# A nanobody against a deazaflavin-dependent oxidoreductase, edit by edit

Our target was a nitroreductase family deazaflavin-dependent oxidoreductase from Intrasporangiaceae: MDVTDLRPTGSCELTTTGRRSGAGRRIEIWYVVVDGEVVVTGTPGRRDWLANLRADPRARLHLTGPERDVDVVATEVTDPAARRALVREIWRVQPWYSRQGHSLDSWVARAPIVTLRRAESRAA

Our starting binder was this nanobody: EVQLVESGGGLVQPGGSLTLSCAASGFTVSTNFNAWYRQAPGKKRELVAGIFPRGGTMYMDSVKGRFTISRDNAKNSVYLQMNSLRAEDTAVYYCATFLQDGLTDIDVWGQGTLVTVSS

This is the structural model for those sequences.
Amino acid sequence: MDVTDLRPTGSCELTTTGRRSGAGRRIEIWYVVVDGEVVVTGTPGRRDWLANLRADPRARLHLTGPERDVDVVATEVTDPAARRALVREIWRVQPWYSRQGHSLDSWVARAPIVTLRRAESRAA
Amino acid sequence: EVQLVESGGGLVQPGGSLTLSCAASGFTVSTNFNAWYRQAPGKKRELVAGIFPRGGTMYMDSVKGRFTISRDNAKNSVYLQMNSLRAEDTAVYYCATFLQDGLTDIDVWGQGTLVTVSS
Repeated sequence: MDVTDLRPTGSCELTTTGRRSGAGRRIEIWYVVVDGEVVVTGTPGRRDWLANLRADPRARLHLTGPERDVDVVATEVTDPAARRALVREIWRVQPWYSRQGHSLDSWVARAPIVTLRRAESRAA
Repeated sequence: EVQLVESGGGLVQPGGSLTLSCAASGFTVSTNFNAWYRQAPGKKRELVAGIFPRGGTMYMDSVKGRFTISRDNAKNSVYLQMNSLRAEDTAVYYCATFLQDGLTDIDVWGQGTLVTVSS
């Protein structure tokens, strides 16, 4: 995914496939750009969008400025050392995340953390 | 200058309702993440509800179905409708916004408005 025209963080929308319904589920969320990759995350806790992505990692990212939709494939970050490093960068890029009363250890253990990469093909 | 002014707090019986208002100046509410926080005596300030630029909302679990965050772009204001109030909702409620201009900006907070739920 070309991130050169994205702000380091901002609001976007993400459409996932509902794991029970099979229907598109469109939510608003922040993205964070870390090391040229788009990351979506949140404070520690359960998220329906993560459960959906675990069932079907295909999604659509809806961006503005300019407006565009990007088909993406999600990869959950599961390795604790990788999670810790990424949380530090997430907090640096979007400081709001660091100010919600959750420790670094809590984020490493329980925060939803997913990278989004452009899908390789749009064939059917 | 960015400012947030809360109003609408007060004393209410359990099961009652209140509407909190947050009048914003110095920025456009539809361009920021705006949120309501609360702080009960002796507890940490906690996120209650938030509203994103496109109107997407989020809520802490204990208030889902009872509280609704909304905004009125014409009045540049954010609201929190609180229904089915419980004693544990007693707190000072704060309106807050996060500026996304890429500078080392602080979060902006209102002065707070007290909500007391007591029989």

Let's begin with the site, numbering each chain sequentially. The target offered a hydrophobic patch at Ile29, Trp30 and Trp96, which the binder covered with Phe33, Leu47, Phe52 and Phe98. In the binder's CDR2 loop, Arg54, Gly55 and Gly56 made backbone hydrogen bonds to target Glu28, and Arg54 formed a salt bridge with target Glu13. Binder Asp107 paired with target Arg99, while binder Tyr37 hydrogen-bonded to target Trp96 and Gln100.

All structures here were modelled, and all binding effects were predicted from them rather than measured.

## Round 1: Arg54→Trp, Gly55→Tyr and Asp105→Asn

The predicted consequence of Arg54→Trp, Gly55→Tyr and Asp105→Asn was greatly weakened binding compared with the start. The variant could not be placed reliably, leaving us only the old contacts to reason from. Tryptophan removed the charge facing target Glu13, and tyrosine may have crowded the backbone bonded to target Glu28. Binder Asp105 had only grazed target Arg99.

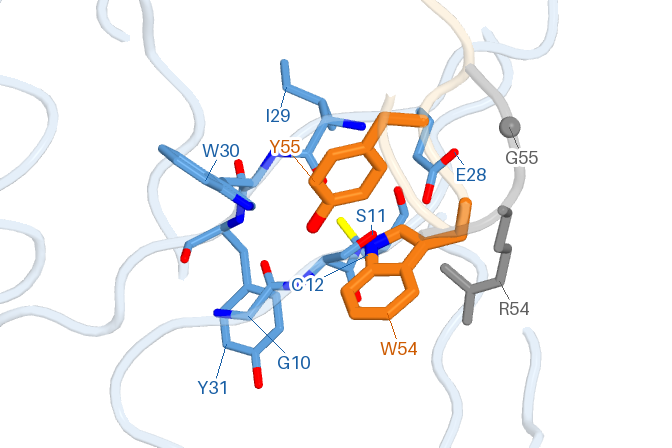
Arg54→Trp and Gly55→Tyr are overlaid on the earlier pose, with old side chains gray, new ones orange, and target residues, including Ser11, Glu28 and Trp30, blue. Here and below, any dashes link polar atoms that lie close in one sampled model; the description keeps to bonds found in a majority of the models.

## Round 2: Met58→Asp and Asp101→Val

Met58→Asp and Asp101→Val rendered the binder more potent than the start in predicted binding. Met58 had lacked a lasting partner, whereas the aspartate lay against target Arg47 in a salt bridge. In CDR3, Val101 gave up a faint contact with target Arg7.

Elsewhere, binder Asp61 settled against target Gly45 and Arg46, hydrogen-bonding to the latter's backbone, and binder Tyr37 lost its bond to target Trp96. The new charge pair was a plausible explanation, though neither edit was tested alone. Both were carried forward.

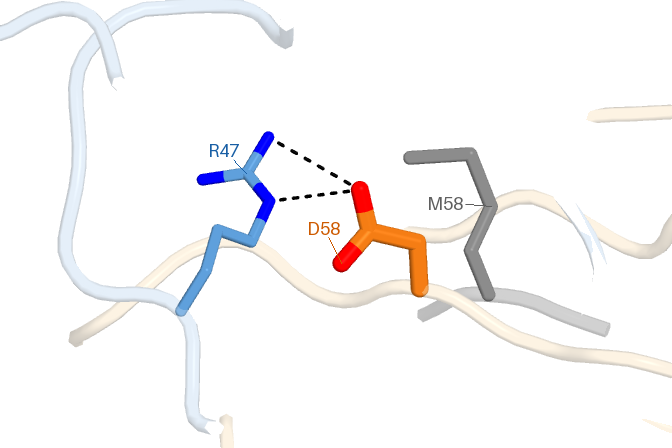
Met58→Asp is shown beside target Arg47.

## Round 3: Arg54→Asn

So here was the deal with Arg54→Asn: it was predicted to bind far worse than the best design so far. Although close to the like-charged target Arg26, the arginine had paired with target Glu13 and rested on Glu28. No dependable binding position emerged with asparagine, which suggested that the arginine's reach, its charge or both mattered.

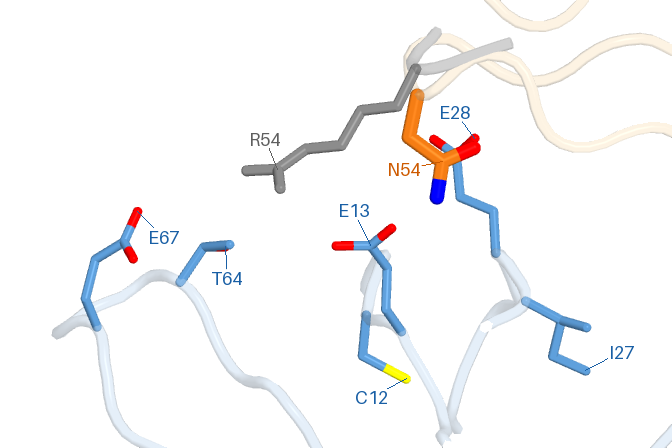
Arg54→Asn is overlaid on the earlier pose near target Glu13 and Glu28.

## Round 4: Phe52→Arg, Arg54→Tyr and Phe98→Tyr

Once Phe52→Arg, Arg54→Tyr and Phe98→Tyr were in place, the binder was expected to bind much more loosely than the best design so far. Binder Phe52 had covered target Glu28, Ile29 and Trp30, and binder Phe98 had leaned on target Trp96. Both positions became more polar just as position 54 lost its charge. With the new arrangement uncertain, we could not divide the blame.

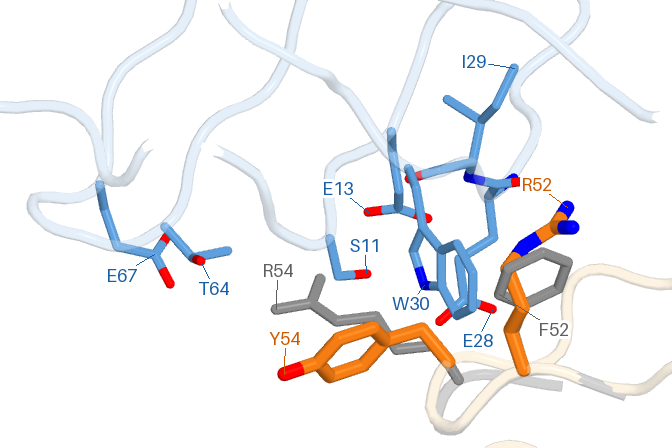
Arg54→Tyr and Phe52→Arg are overlaid on the earlier pose near target Glu13, Glu28, Ile29 and Trp30.

## Round 5: Phe52→Arg

Edited by Phe52→Arg alone, the binder was predicted to bind far less strongly than the best design so far. You might have expected target Glu28 to welcome an arginine, but no convincing complex emerged. The phenylalanine had also lain against target Ile29 and Trp30, and a flexible, charged side chain was probably a poor cover for those greasy surfaces.

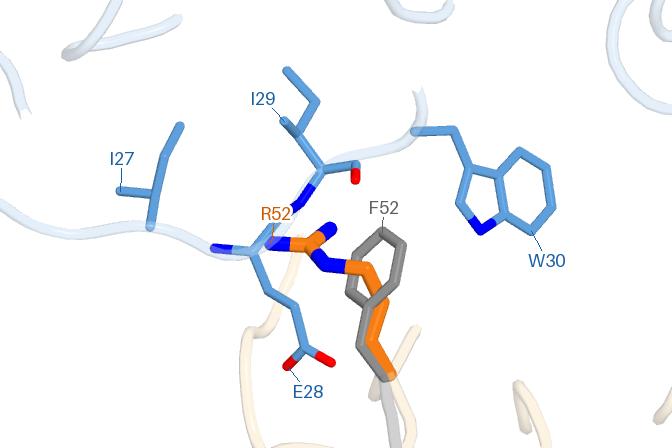
Phe52→Arg is overlaid on the earlier pose beside target Glu28, Ile29 and Trp30.

## Round 6: Pro53→His and Asp58→Ala

Against the target, Pro53→His with Asp58→Ala made for a far worse predicted binder than the best design so far. Alanine could not keep the salt bridge to target Arg47. Pro53 had only brushed target Glu28, but its rigid ring may have shaped CDR2. Either loss could have mattered, and the variant's placement was too doubtful to say more.

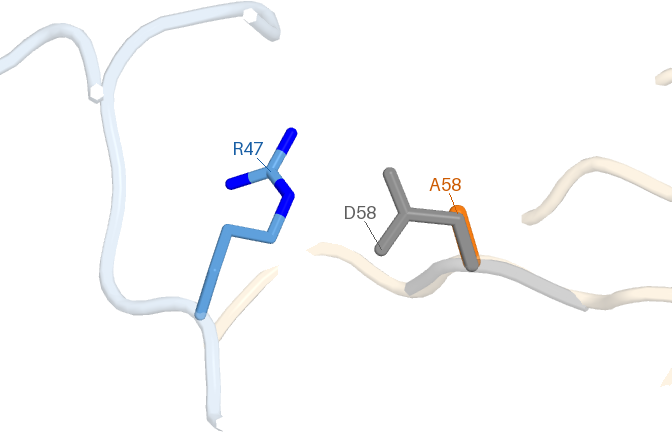
Asp58→Ala is overlaid on the earlier pose beside target Arg47.

## Round 7: Phe98→Leu, Gln100→Asp and Asp105→Glu

The computed consequence of Phe98→Leu, Gln100→Asp and Asp105→Glu was strengthened binding over the best design so far. Where Phe98 had met target Trp96, leucine reached both Trp30 and Trp96, perhaps because its branched shape fitted them better. Binder Asp100 turned a marginal contact with target Arg7 into a salt bridge. Position 105 stayed peripheral, skimming target Arg99 instead of Gln94. All three edits went forward, with their separate contributions unknown.

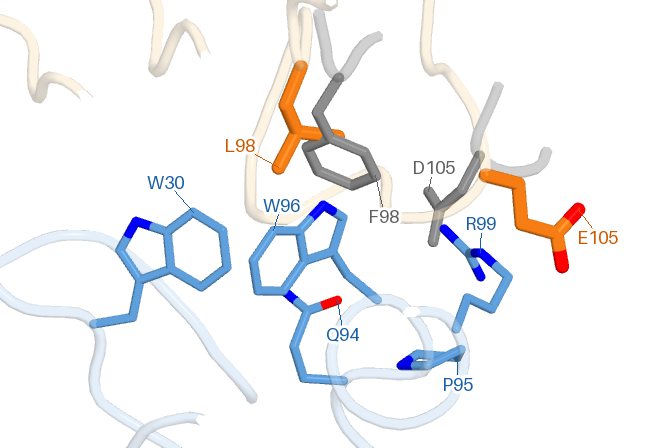
Phe98→Leu and Asp105→Glu are shown with target Trp30, Gln94, Trp96 and Arg99.

## Round 8: Phe33→Pro and Asp107→Glu

Phe33→Pro and Asp107→Glu rendered the binder far less potent in predicted binding than the best design so far. Proline removed the CDR1 aromatic ring that had rested on target Trp30 and Trp96, and may have bent the backbone. Glutamate kept the charge that had paired with target Arg99, but lengthened its reach. Without a trustworthy structure, we could not tell whether that pairing survived.

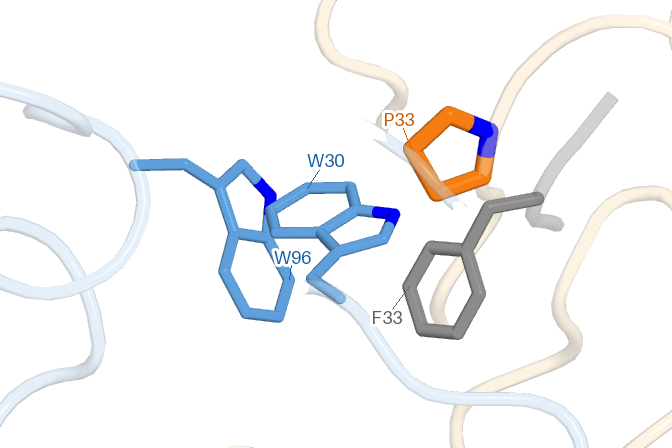
Phe33→Pro is shown with target Trp30 and Trp96.

## Round 9: Glu105→Asp

Here was the deal with Glu105→Asp: its predicted binding was about the same as that of the best design so far. Either acid made only glancing contact with target Arg99, so side-chain length apparently mattered little in this setting. Glu105 stayed.

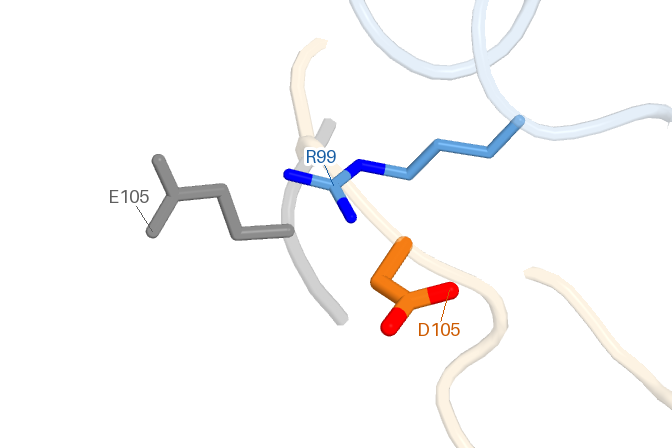
Glu105→Asp is shown near target Arg99.

## Round 10: Asp100→Gln

Once Asp100→Gln was made, the binder was predicted to hold the target more tightly than the best design so far. The salt bridge to target Arg7 disappeared, and the restored glutamine found no regular partner, so the contacts did not explain the gain. One possibility was that the bridge had not repaid the cost of stripping water from its charges.

Gln100 was carried forward. Together with round 9, this pointed indirectly to Leu98 as the useful edit of round 7.

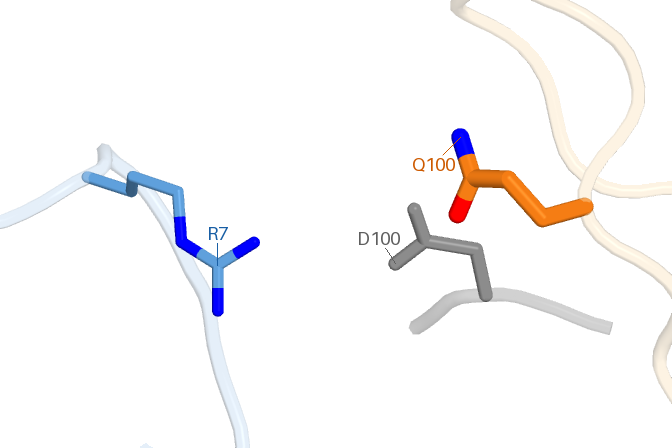
Asp100→Gln is shown near target Arg7.

## Round 11: Arg54→Tyr, Leu98→Gly and Glu105→Asp

Edited by Arg54→Tyr, Leu98→Gly and Glu105→Asp, the binder was expected to bind far less strongly than the best design so far. In that design, Arg54 still lay against target Glu28, though without its bridge to Glu13, and binder Glu105 now hydrogen-bonded to target Gln94. The edits put those contacts at risk, while glycine removed the side chain touching target Trp30 and Trp96. Lost packing was plausible, but the variant's position was unresolved.

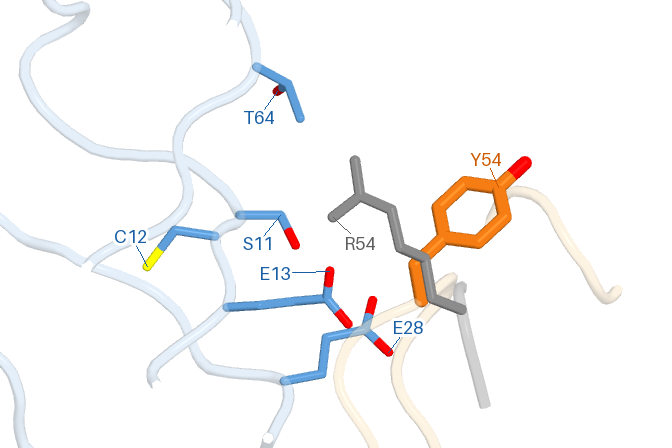
Arg54→Tyr is overlaid on the earlier pose near target Glu13 and Glu28.

## Round 12: Asp58→Glu

Against the target, Asp58→Glu made for a worse predicted binder than the best design so far. Glutamate kept the salt bridge to target Arg47 but no longer nestled against that residue, and binder Asp61 lost contact with target Gly45. Since the charge was unchanged, the shorter acid probably let this edge of the binder sit closer.

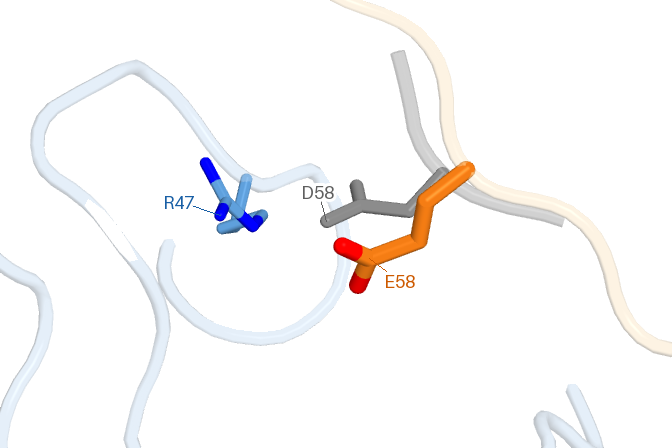
Asp58→Glu is shown beside target Arg47.

## Round 13: Phe33→Asn and Asp58→Arg

The predicted consequence of Phe33→Asn and Asp58→Arg was sharply weakened binding relative to the best design so far. A small polar group replaced the ring against target Trp30 and Trp96, and a positive charge replaced the partner of target Arg47. Poorer packing and repulsion were both reasonable suspects, although no reliable complex was available to check.

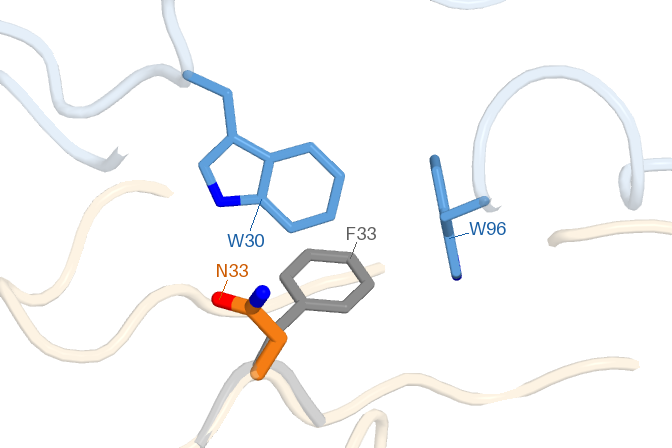
Phe33→Asn is overlaid on the earlier pose beside target Trp30 and Trp96.

## Round 14: Phe33→Met, Gly55→Ser and Glu105→Ile

Phe33→Met, Gly55→Ser and Glu105→Ile rendered the binder far less potent in computed binding than the best design so far. Methionine kept contact with target Trp30 but lost Trp96, while serine preserved the backbone bond to target Glu28. Isoleucine gave up the hydrogen bond to target Gln94, pressed against target Trp30, Gln94 and Trp96, and made a backbone hydrogen bond to target Arg99. Binder Leu103 also reached target Pro8.

So new contacts did not guarantee a better prediction. Perhaps they could not make up for the missing ring, but no edit here was isolated.

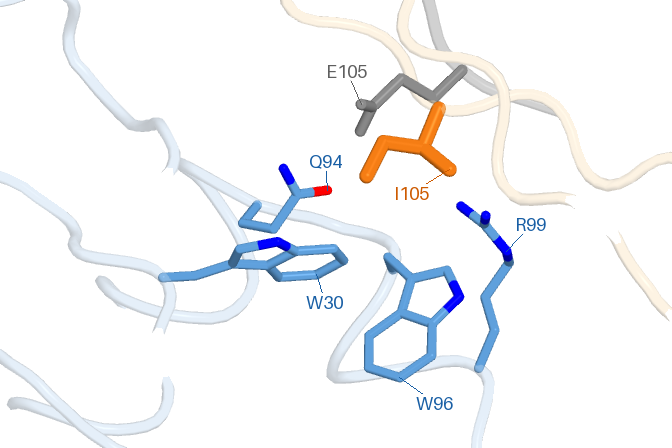
Glu105→Ile is shown with target Trp30, Gln94, Trp96 and Arg99.

## Round 15: Pro53→Gln, Arg54→Gly and Leu98→Phe

The deal with Pro53→Gln, Arg54→Gly and Leu98→Phe was far worse predicted binding than the best design so far. Phenylalanine at 98 had been tolerated earlier, although it reached only target Trp96, so suspicion fell more on CDR2. Losing proline and gaining glycine could have slackened that loop while removing the side chain against target Glu28. The modelling gave no clear arrangement to confirm this.

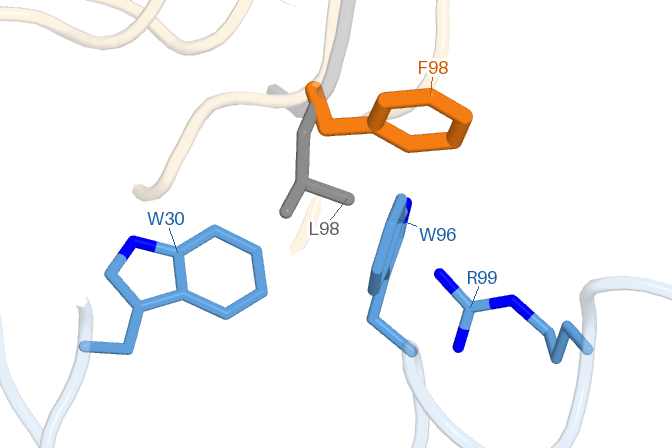
Leu98→Phe is overlaid on the earlier pose near target Trp30, Trp96 and Arg99.

## Round 16: Phe33→Gly, Arg54→Leu and Asp58→Gly

Once Phe33→Gly, Arg54→Leu and Asp58→Gly were introduced, the binder was predicted to bind much more loosely than the best design so far. The glycines left no side chains to meet target Trp30, Trp96 or Arg47, and leucine offered only hydrocarbon beside target Glu28. Disturbing so much of the interface probably explained why no settled binding position appeared.

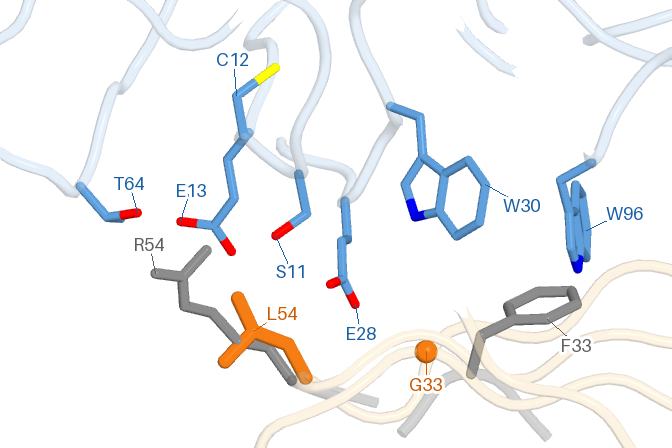
Arg54→Leu and Phe33→Gly are shown with target Glu13, Glu28, Trp30 and Trp96.

## The final design: Met58→Asp, Phe98→Leu, Asp101→Val and Asp105→Glu

The best design overall came from round 10 and was predicted to bind far better than the start: EVQLVESGGGLVQPGGSLTLSCAASGFTVSTNFNAWYRQAPGKKRELVAGIFPRGGTDYMDSVKGRFTISRDNAKNSVYLQMNSLRAEDTAVYYCATLLQVGLTEIDVWGQGTLVTVSS

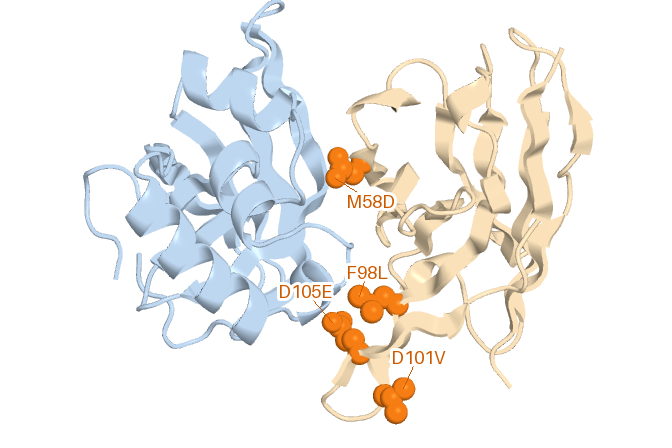
The whole final complex is shown with the target pale blue, the binder pale orange and the side chains that differ from the start as orange spheres.

So what did this target want? The predictions favored hydrophobic cover for its tryptophans: binder Phe33 and Leu98 against target Trp30 and Trp96, binder Phe52 across target Ile29 and Trp30, and framework Leu47 on target Trp96. Along target Glu28, they favored a CDR2 that kept Arg54, with Gly55 and Gly56 supplying backbone hydrogen bonds.

Around that core, they favored a short acid at binder position 58 facing target Arg47. The best design also paired binder Asp107 with target Arg99, and its framework supplied hydrogen bonds from Tyr37 to target Gln100, from Arg45 to the backbone of target Arg99, and from Asp61 and Lys64 to the backbone of target Arg46. Binder position 105 accepted either acid when tested alone.

The clearest things to avoid were arginine at binder position 52, asparagine at 54, the longer acid at 58 and aspartate at 100, even though that aspartate formed a salt bridge. More broadly, every variant that gave up Phe33, Phe52 or Arg54 was predicted to bind far worse, although Phe33 was only ever changed alongside other positions.